The surface this nanobody covers is a mostly helical patch of a DUF1330 domain-containing protein from Gammaproteobacteria, where alanines, a proline, a leucine and an isoleucine lie among histidines and glutamates.

Target sequence: MRFEMLVGLNLSNESLYTAYREAMAPLLTAHEGGFGCDFKVSEVLKAPADTGDATSINRVFTIYFASEQQKDAFFNHEAYQAIKAEYFEKSVNSTTIIASYFNTN

Starting nanobody: QVQLQESGGGLVQAGGSLRLSCAASGSSFRFDLMGWYRQAPGKLRELVAAILNGGIKVYADSVKGRFTISRDNAKNTVYLQMNSLKAEDTAVYYCNAERYSRGRRYDYWGQGTQVTVSS

Predicted starting complex, target first:
Amino acid sequence: MRFEMLVGLNLSNESLYTAYREAMAPLLTAHEGGFGCDFKVSEVLKAPADTGDATSINRVFTIYFASEQQKDAFFNHEAYQAIKAEYFEKSVNSTTIIASYFNTN
Amino acid sequence: QVQLQESGGGLVQAGGSLRLSCAASGSSFRFDLMGWYRQAPGKLRELVAAILNGGIKVYADSVKGRFTISRDNAKNTVYLQMNSLKAEDTAVYYCNAERYSRGRRYDYWGQGTQVTVSS
């Protein structure tokens, strides 16, 4: 049973976000994580309730880990936090966690 | 057993340079991450720089542009070139190596080497 999150982003810099994905990928894989689905959003038809300007979501993806413990270890890792500050925080205006769940698949 | 041995620490004037080395022994495998942390008296240990498998390098904001991490896979050794040193860089520097296997993290630390920057 793996832990998954469905995430929407408002990207402000697609090239820098791509660099983020490349930089974090080895550490994500080491934590038995990955991306499931990954979509560019053509149009927001209805916005999630708790995100401020959710009409600006332009990227939606799932990210998964073998366990919630692995998810916590990954996001709390100091190397990840340095990658986040260098790339993610400079390329993403807002983050919406639409759902979190355990997946038997 | 995996052992990490740091070298290259010492006393240096502000604006000067040092190069730290950390050699790993007792390992038949390549680490997923090697890096450097530092701890000043009364402060928490903080990440300075790391190099991931695949060559991605990360740095703390406080050292960007001044420090460069590199790795020699043949020697299983990680280096930290520290330029333009400041008094606030004074700390014990620890070598760290990490391996991930089947959802488990194996974490290795050196004994530390003192870096002292005089103003």

Every structure and binding change here is a computational prediction, not an observation. Residues are numbered sequentially along each chain, without an antibody scheme. Swaps are always in the binder, and each design is compared with the baseline, the best design so far.

With Ser28Thr, at a CDR1 serine that has no steady target contact, does the binder hold on as well as before? Yes, about as well, by prediction, so the baseline stays. Threonine makes no steady contact either, which probably explains the indifference.

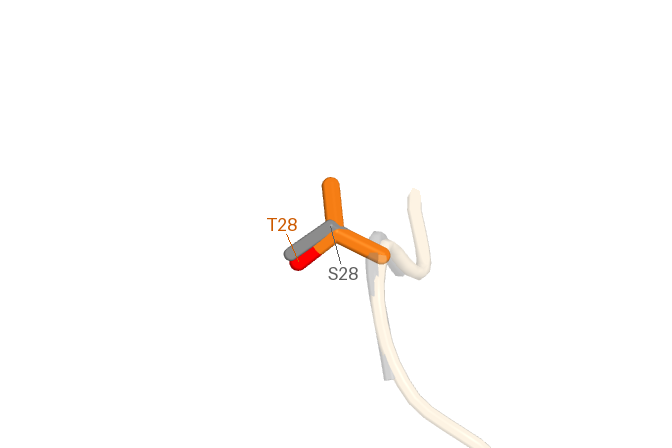
Ser28Thr has no target residue near enough to draw; close-ups show old side chains in gray, new ones in orange and target residues in blue. These views use one predicted model apiece and draw its polar contacts as dashes; a bond that most other predictions lack is treated as absent in the text.

Does Leu52Trp+Tyr100Met push affinity up or down, given that Leu52 in CDR2 rests on target Leu27, and Tyr100 in CDR3 on target Ala30 and His31? Predicted affinity goes down. The binder can no longer be placed reliably. Tryptophan may be too bulky, or the tyrosine ring may be missed, but the effects cannot be separated.

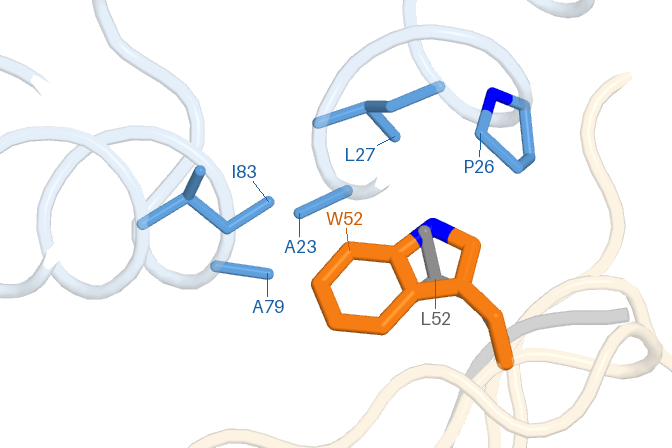
Leu52Trp is shown with target Ala23, Pro26, Leu27, Ala79 and Ile83.

After Leu52Tyr+Tyr59Thr, which replaces the same leucine and a CDR2 tyrosine that grazes target Ala82, does the binder attach better? No, it is predicted to attach less well. Its position is again uncertain. Both designs with an aromatic residue at 52 lose, hinting at limited room, though each has a second swap.

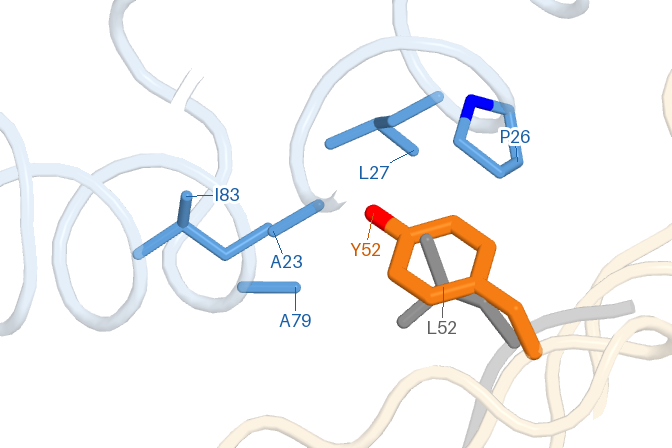
Leu52Tyr is laid onto the baseline's pose near target Pro26, Leu27 and Ile83.

Does Glu98Ser+Gly103Ile in CDR3 affect binding, when Glu98 lies against and hydrogen-bonds to target His77, and the Gly103 backbone bonds to target Glu32 and Gln70? It seems to: modelled binding weakens. No dependable arrangement emerges. Serine may be too short to reach the histidine, or isoleucine may distort the loop.

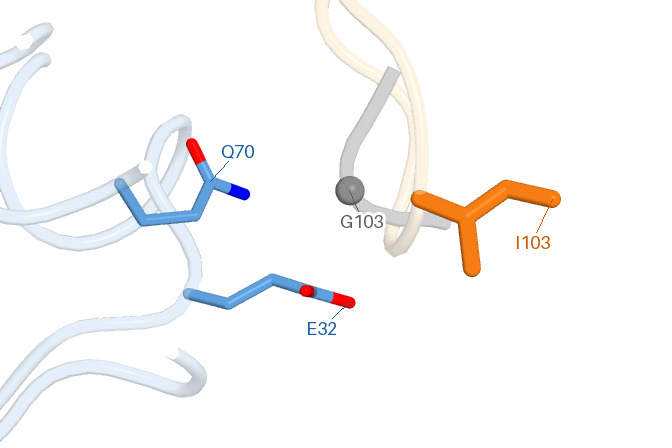
Gly103Ile is laid onto the baseline's pose beside target Glu32 and Gln70.

Is Gly55Asp, at a CDR2 glycine with no lasting target contact, harmful or helpful to the complex? Very helpful, the prediction says, and it becomes the baseline. Aspartate has no lasting contact either, so contacts do not explain the large gain. It might steady the loop bearing Leu52 and Ile56.

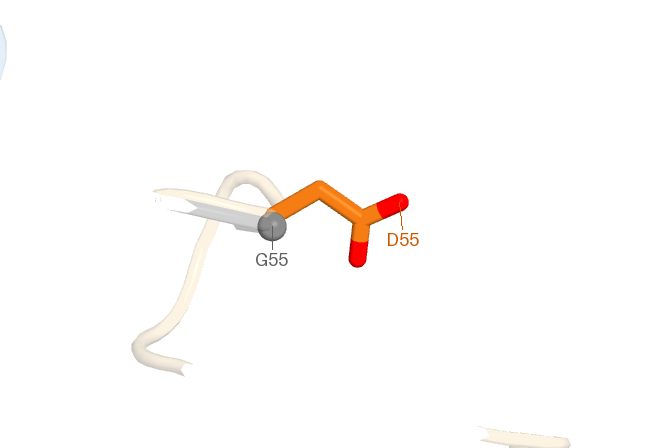
Gly55Asp is shown with no target residue in range.

With Leu52Gly+Arg102Lys, where Leu52 now rests on target Pro26 and Leu27 and Arg102 in CDR3 brushes target Glu32, does the binder hold on as well? No, its predicted hold is far weaker, and its placement is unclear. Losing the leucine's nonpolar surface is a plausible cause, although the lysine may contribute.

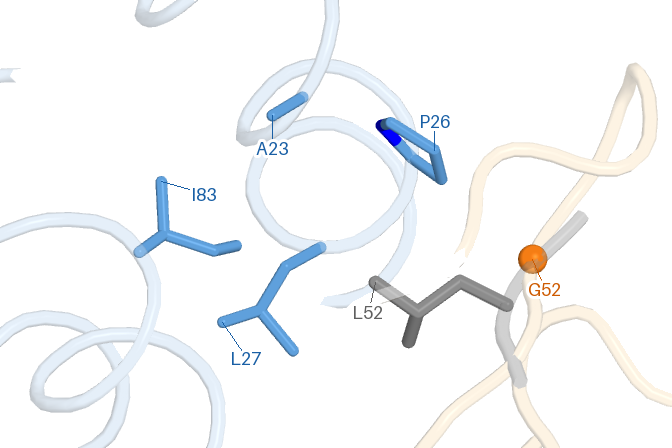
Leu52Gly is shown with target Ala23, Pro26, Leu27 and Ile83.

Which way does Asn53Asp, at a CDR2 residue skimming target Pro26, push affinity? Neither way, in the prediction, and it is not kept. The similarly shaped aspartate still skims the proline. Binder Tyr100 gains a hydrogen bond to target His31, without evident benefit.

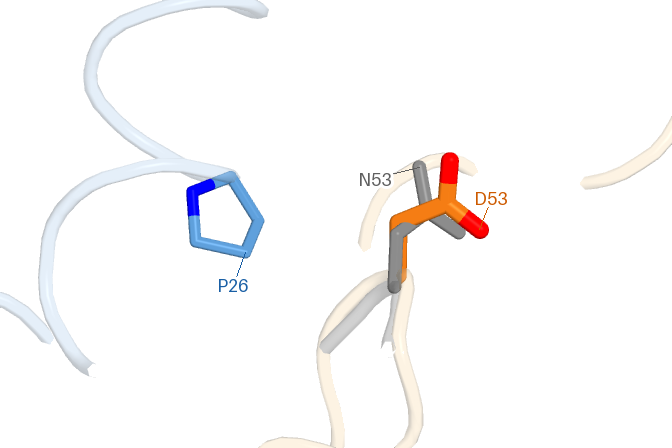
Asn53Asp is shown beside target Pro26.

Does the binder attach better after Ile56Trp+Glu98Tyr, which replaces the CDR2 isoleucine on target Ala23 and Pro26 and the glutamate bonded to target His77? No, computed attachment is poorer. Yet Trp56 adds contact with target Glu22, Tyr98 lies against both target histidines and bonds to His31, and binder Tyr100 reaches target Gln70 and Ala73. These additions may fail to repay the lost glutamate bond.

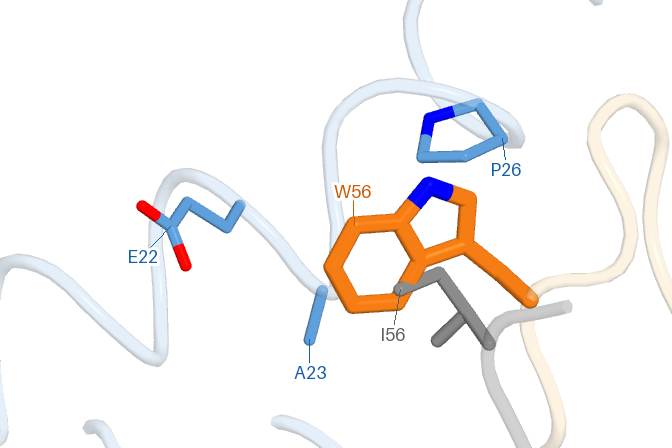
Ile56Trp is shown with target Glu22, Ala23 and Pro26.

Does binding change with Ile56Leu+Arg105Ile, replacing that same isoleucine and a CDR3 arginine lightly touching target His77? It seems to: predicted binding weakens greatly. There is no reliable structure to explain why. Leucine's different branching could fit poorly, or position 105 could need a polar side chain.

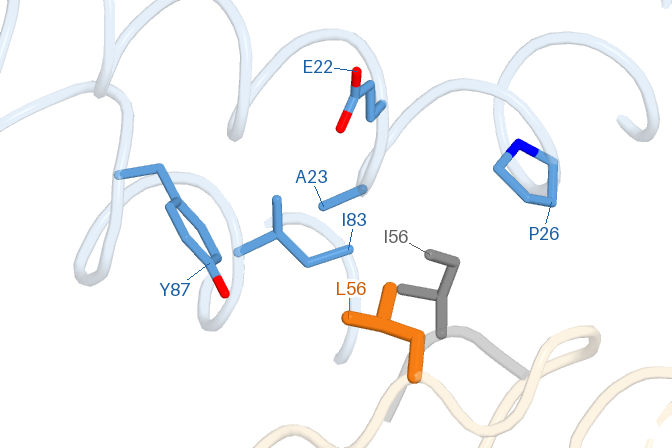
Ile56Leu is shown with target Glu22, Ala23, Pro26, Ile83 and Tyr87.

Is Ser28Thr harmful or helpful on the present baseline, where the serine still lacks steady target contact? Neither; it is predicted to be roughly neutral and is left out. Threonine also stays off the interface, and a bond from binder Tyr100 to target His31 again appears without a gain.

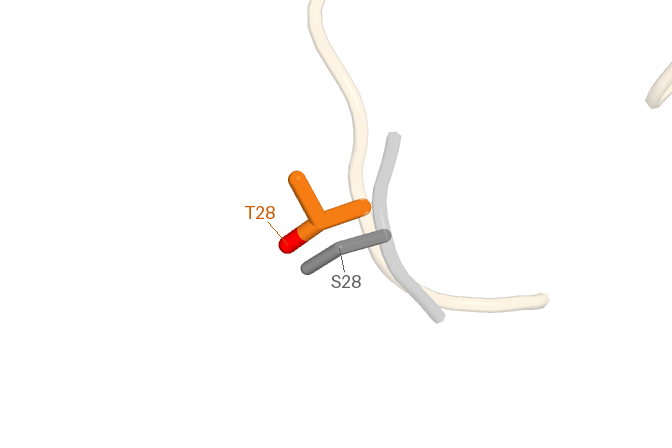
Ser28Thr is shown with no target residue nearby.

With Asp32Phe+Gly103His, replacing a CDR1 aspartate without steady contact and the glycine whose backbone bonds to target Glu32, does the binder hold on as before? No, it is expected to hold far less well. It finds no trustworthy position. The loop may need glycine's flexibility, though the phenylalanine could also be responsible.

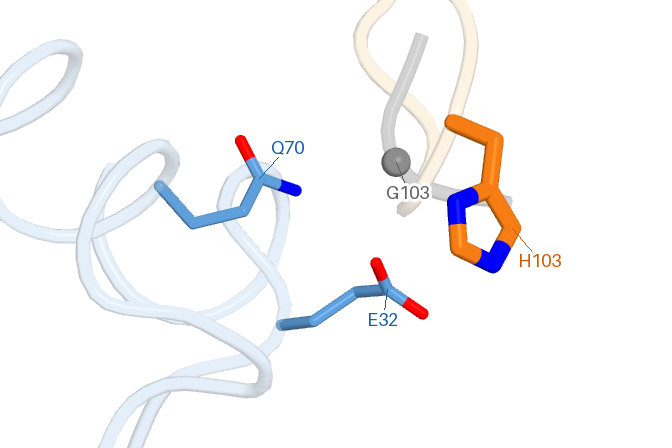
Gly103His is laid onto the baseline's pose beside target Glu32 and Gln70.

Does Ile56Asn, at the residue covering target Ala23 and Pro26, send affinity up or down? Far down, by prediction. Asparagine keeps the Pro26 contact and hydrogen-bonds to the backbone of target Glu22, but loses Ala23. A polar amide seems a poor substitute for hydrocarbon on this nonpolar spot.

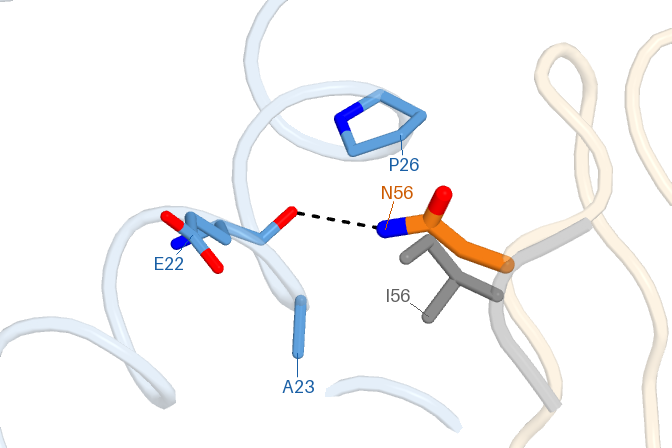
Ile56Asn is shown with target Glu22, Ala23 and Pro26.

After Asp32Tyr+Gly103Asp, again changing the noncontacting aspartate and the glycine bonded to target Glu32, does the binder attach better? No, modelled attachment is much worse, and the arrangement is uncertain. Asp103 might be repelled by target Glu32 or strain the loop, but the tyrosine's share is unknown.

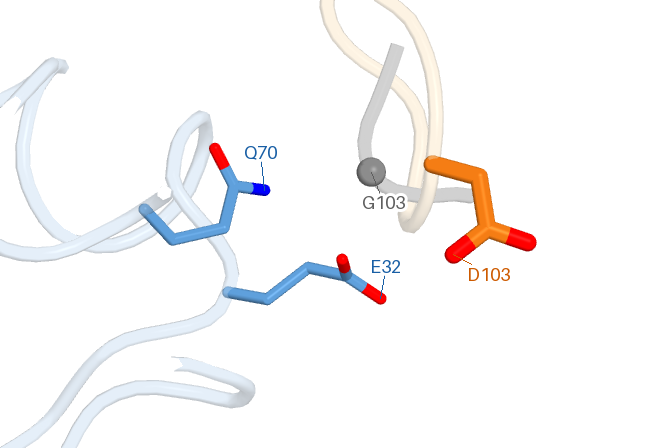
Gly103Asp is laid onto the baseline's pose beside target Glu32 and Gln70.

Does Arg30Ser+Arg105Lys affect binding, when Arg30 in CDR1 has no steady contact and Arg105 only grazes target His77? It seems to: predicted binding improves, and both swaps join the baseline. Neither new residue touches the target steadily, so contacts offer no clear explanation, and neither swap can take the credit alone.

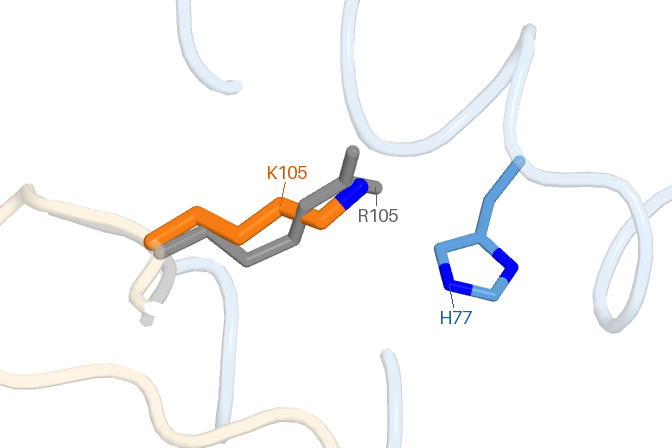
Arg105Lys is shown near target His77.

Is Ser101Pro+Asp107Glu, at two CDR3 positions without lasting target contact, harmful or helpful? Helpful, as computed, and both are carried forward. The new residues also stay off the target, but the binder's Gly103 backbone regains its hydrogen bond to target Gln70. Proline may stiffen the loop in a useful shape, though its effect is not isolated.

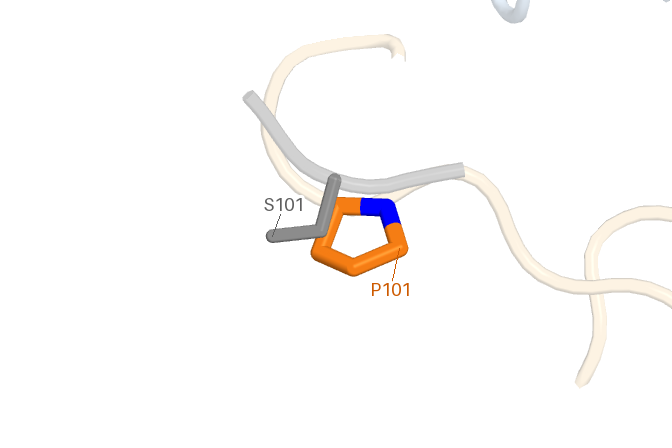
Ser101Pro is shown with no target residue in range.

With Asp32Asn+Ile56Val, where Asp32 now brushes target Ala30 and Ile56 covers target Ala23 and Pro26, does the binder hold on as well? Yes, about as well in the model, and the baseline stands. Both new residues keep those contacts, probably because their shapes resemble the old ones.

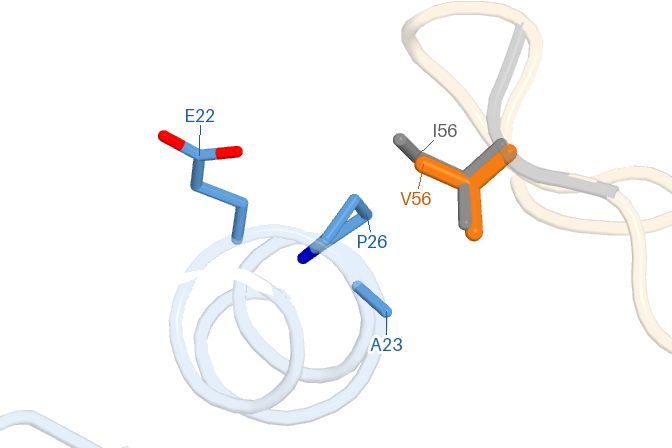
Ile56Val is shown with target Glu22, Ala23 and Pro26.

Which way does Glu98Gln, at the glutamate pressed against and bonded to target His77, push affinity? Sharply down, the prediction says. Glutamine keeps the hydrogen bond but loses the close packing. Elsewhere, binder Val58 meets target Ala79, binder Tyr100 bonds to His77, and binder Asp61 no longer sits near the like-charged target Glu86. None of this compensates, suggesting that the negative charge or snug fit beside the histidine matters.

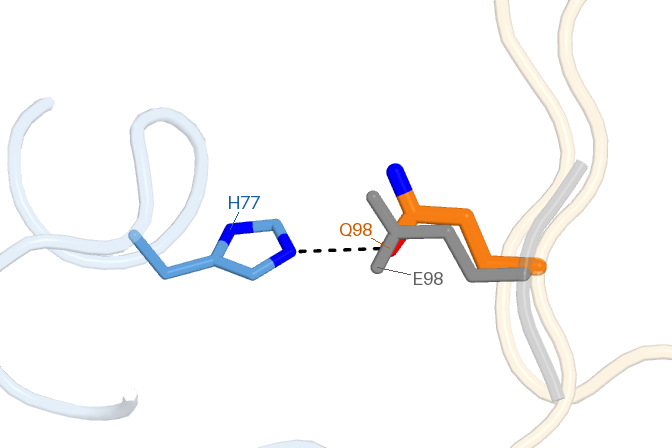
Glu98Gln is shown beside target His77.

After Ile56Val alone, at the isoleucine on target Ala23 and Pro26, does the binder attach better? No, predicted attachment is about as before, so isoleucine stays. Valine keeps both contacts. It is also nonpolar and branched next to the backbone, which appears to be enough.

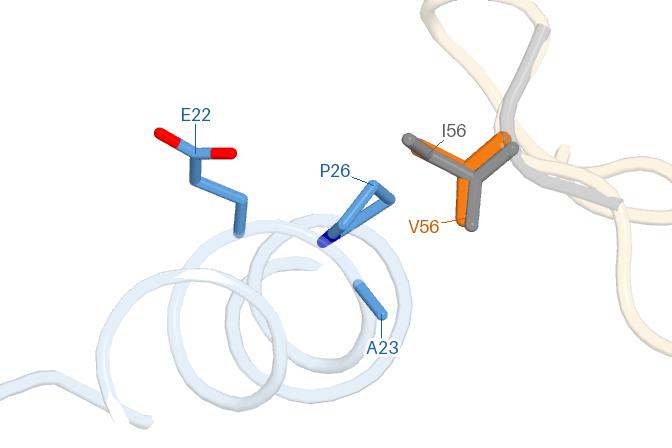
Ile56Val is shown beside target Glu22, Ala23 and Pro26.

Does Gly103Trp, at the glycine whose backbone bonds to target Gln70, affect binding? It seems to: computed binding weakens greatly. Tryptophan lies against target Ala30 and Glu32, but the backbone bond is gone. As may happen with the other replacements here, a side chain probably disturbs the loop's close approach.

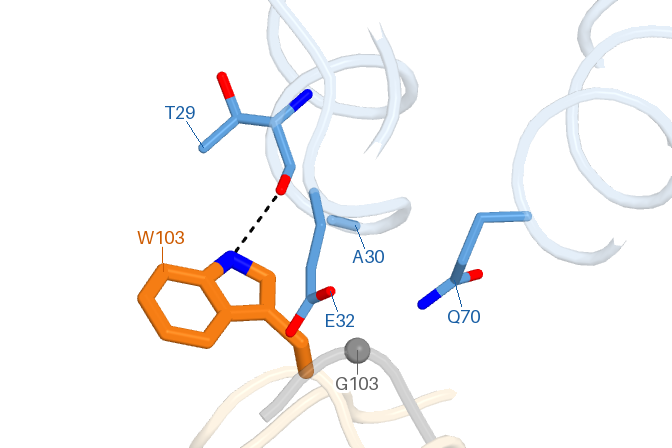
Gly103Trp is shown with target Thr29, Ala30, Glu32 and Gln70.

The best design overall is Arg30Ser+Gly55Asp+Ser101Pro+Arg105Lys+Asp107Glu. It is predicted to bind far better than the starting nanobody, and its interface is modelled with confidence.

Final sequence: QVQLQESGGGLVQAGGSLRLSCAASGSSFSFDLMGWYRQAPGKLRELVAAILNGDIKVYADSVKGRFTISRDNAKNTVYLQMNSLKAEDTAVYYCNAERYPRGRKYEYWGQGTQVTVSS

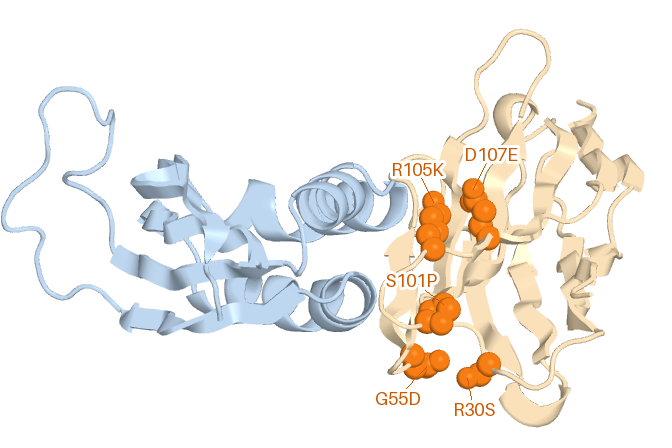
The final complex shows the target in pale blue and the binder in pale orange, with side chains that differ from the start as orange spheres.

What does this target want from a binder? The predictions favor moderately sized nonpolar side chains on its helices: Leu52 on target Pro26 and Leu27, isoleucine or valine at 56 on target Ala23 and Pro26, and Val58 on target Ala82 and Ile83. In CDR3 they favor Glu98 against target His77, Tyr100 on target Ala30 and His31, and Gly103 with its backbone bonded to target Gln70. Val58 is never varied, and Tyr100 only alongside another swap. The unchanged framework also contributes: Tyr37 bonds to target Glu78, Leu47 rests on target Glu78 and Ala79, and Lys64 forms a salt bridge with target Glu86, despite the like-charged binder Asp61 nearby.

The predicted gains come from loop positions with little or no target contact, most clearly aspartate at 55. The predictions therefore favor keeping the contact residues and tuning the loops around them. They argue against a polar amide at 56, a neutral residue at 98, any side chain tried at 103 and, less certainly, an aromatic residue or glycine at 52.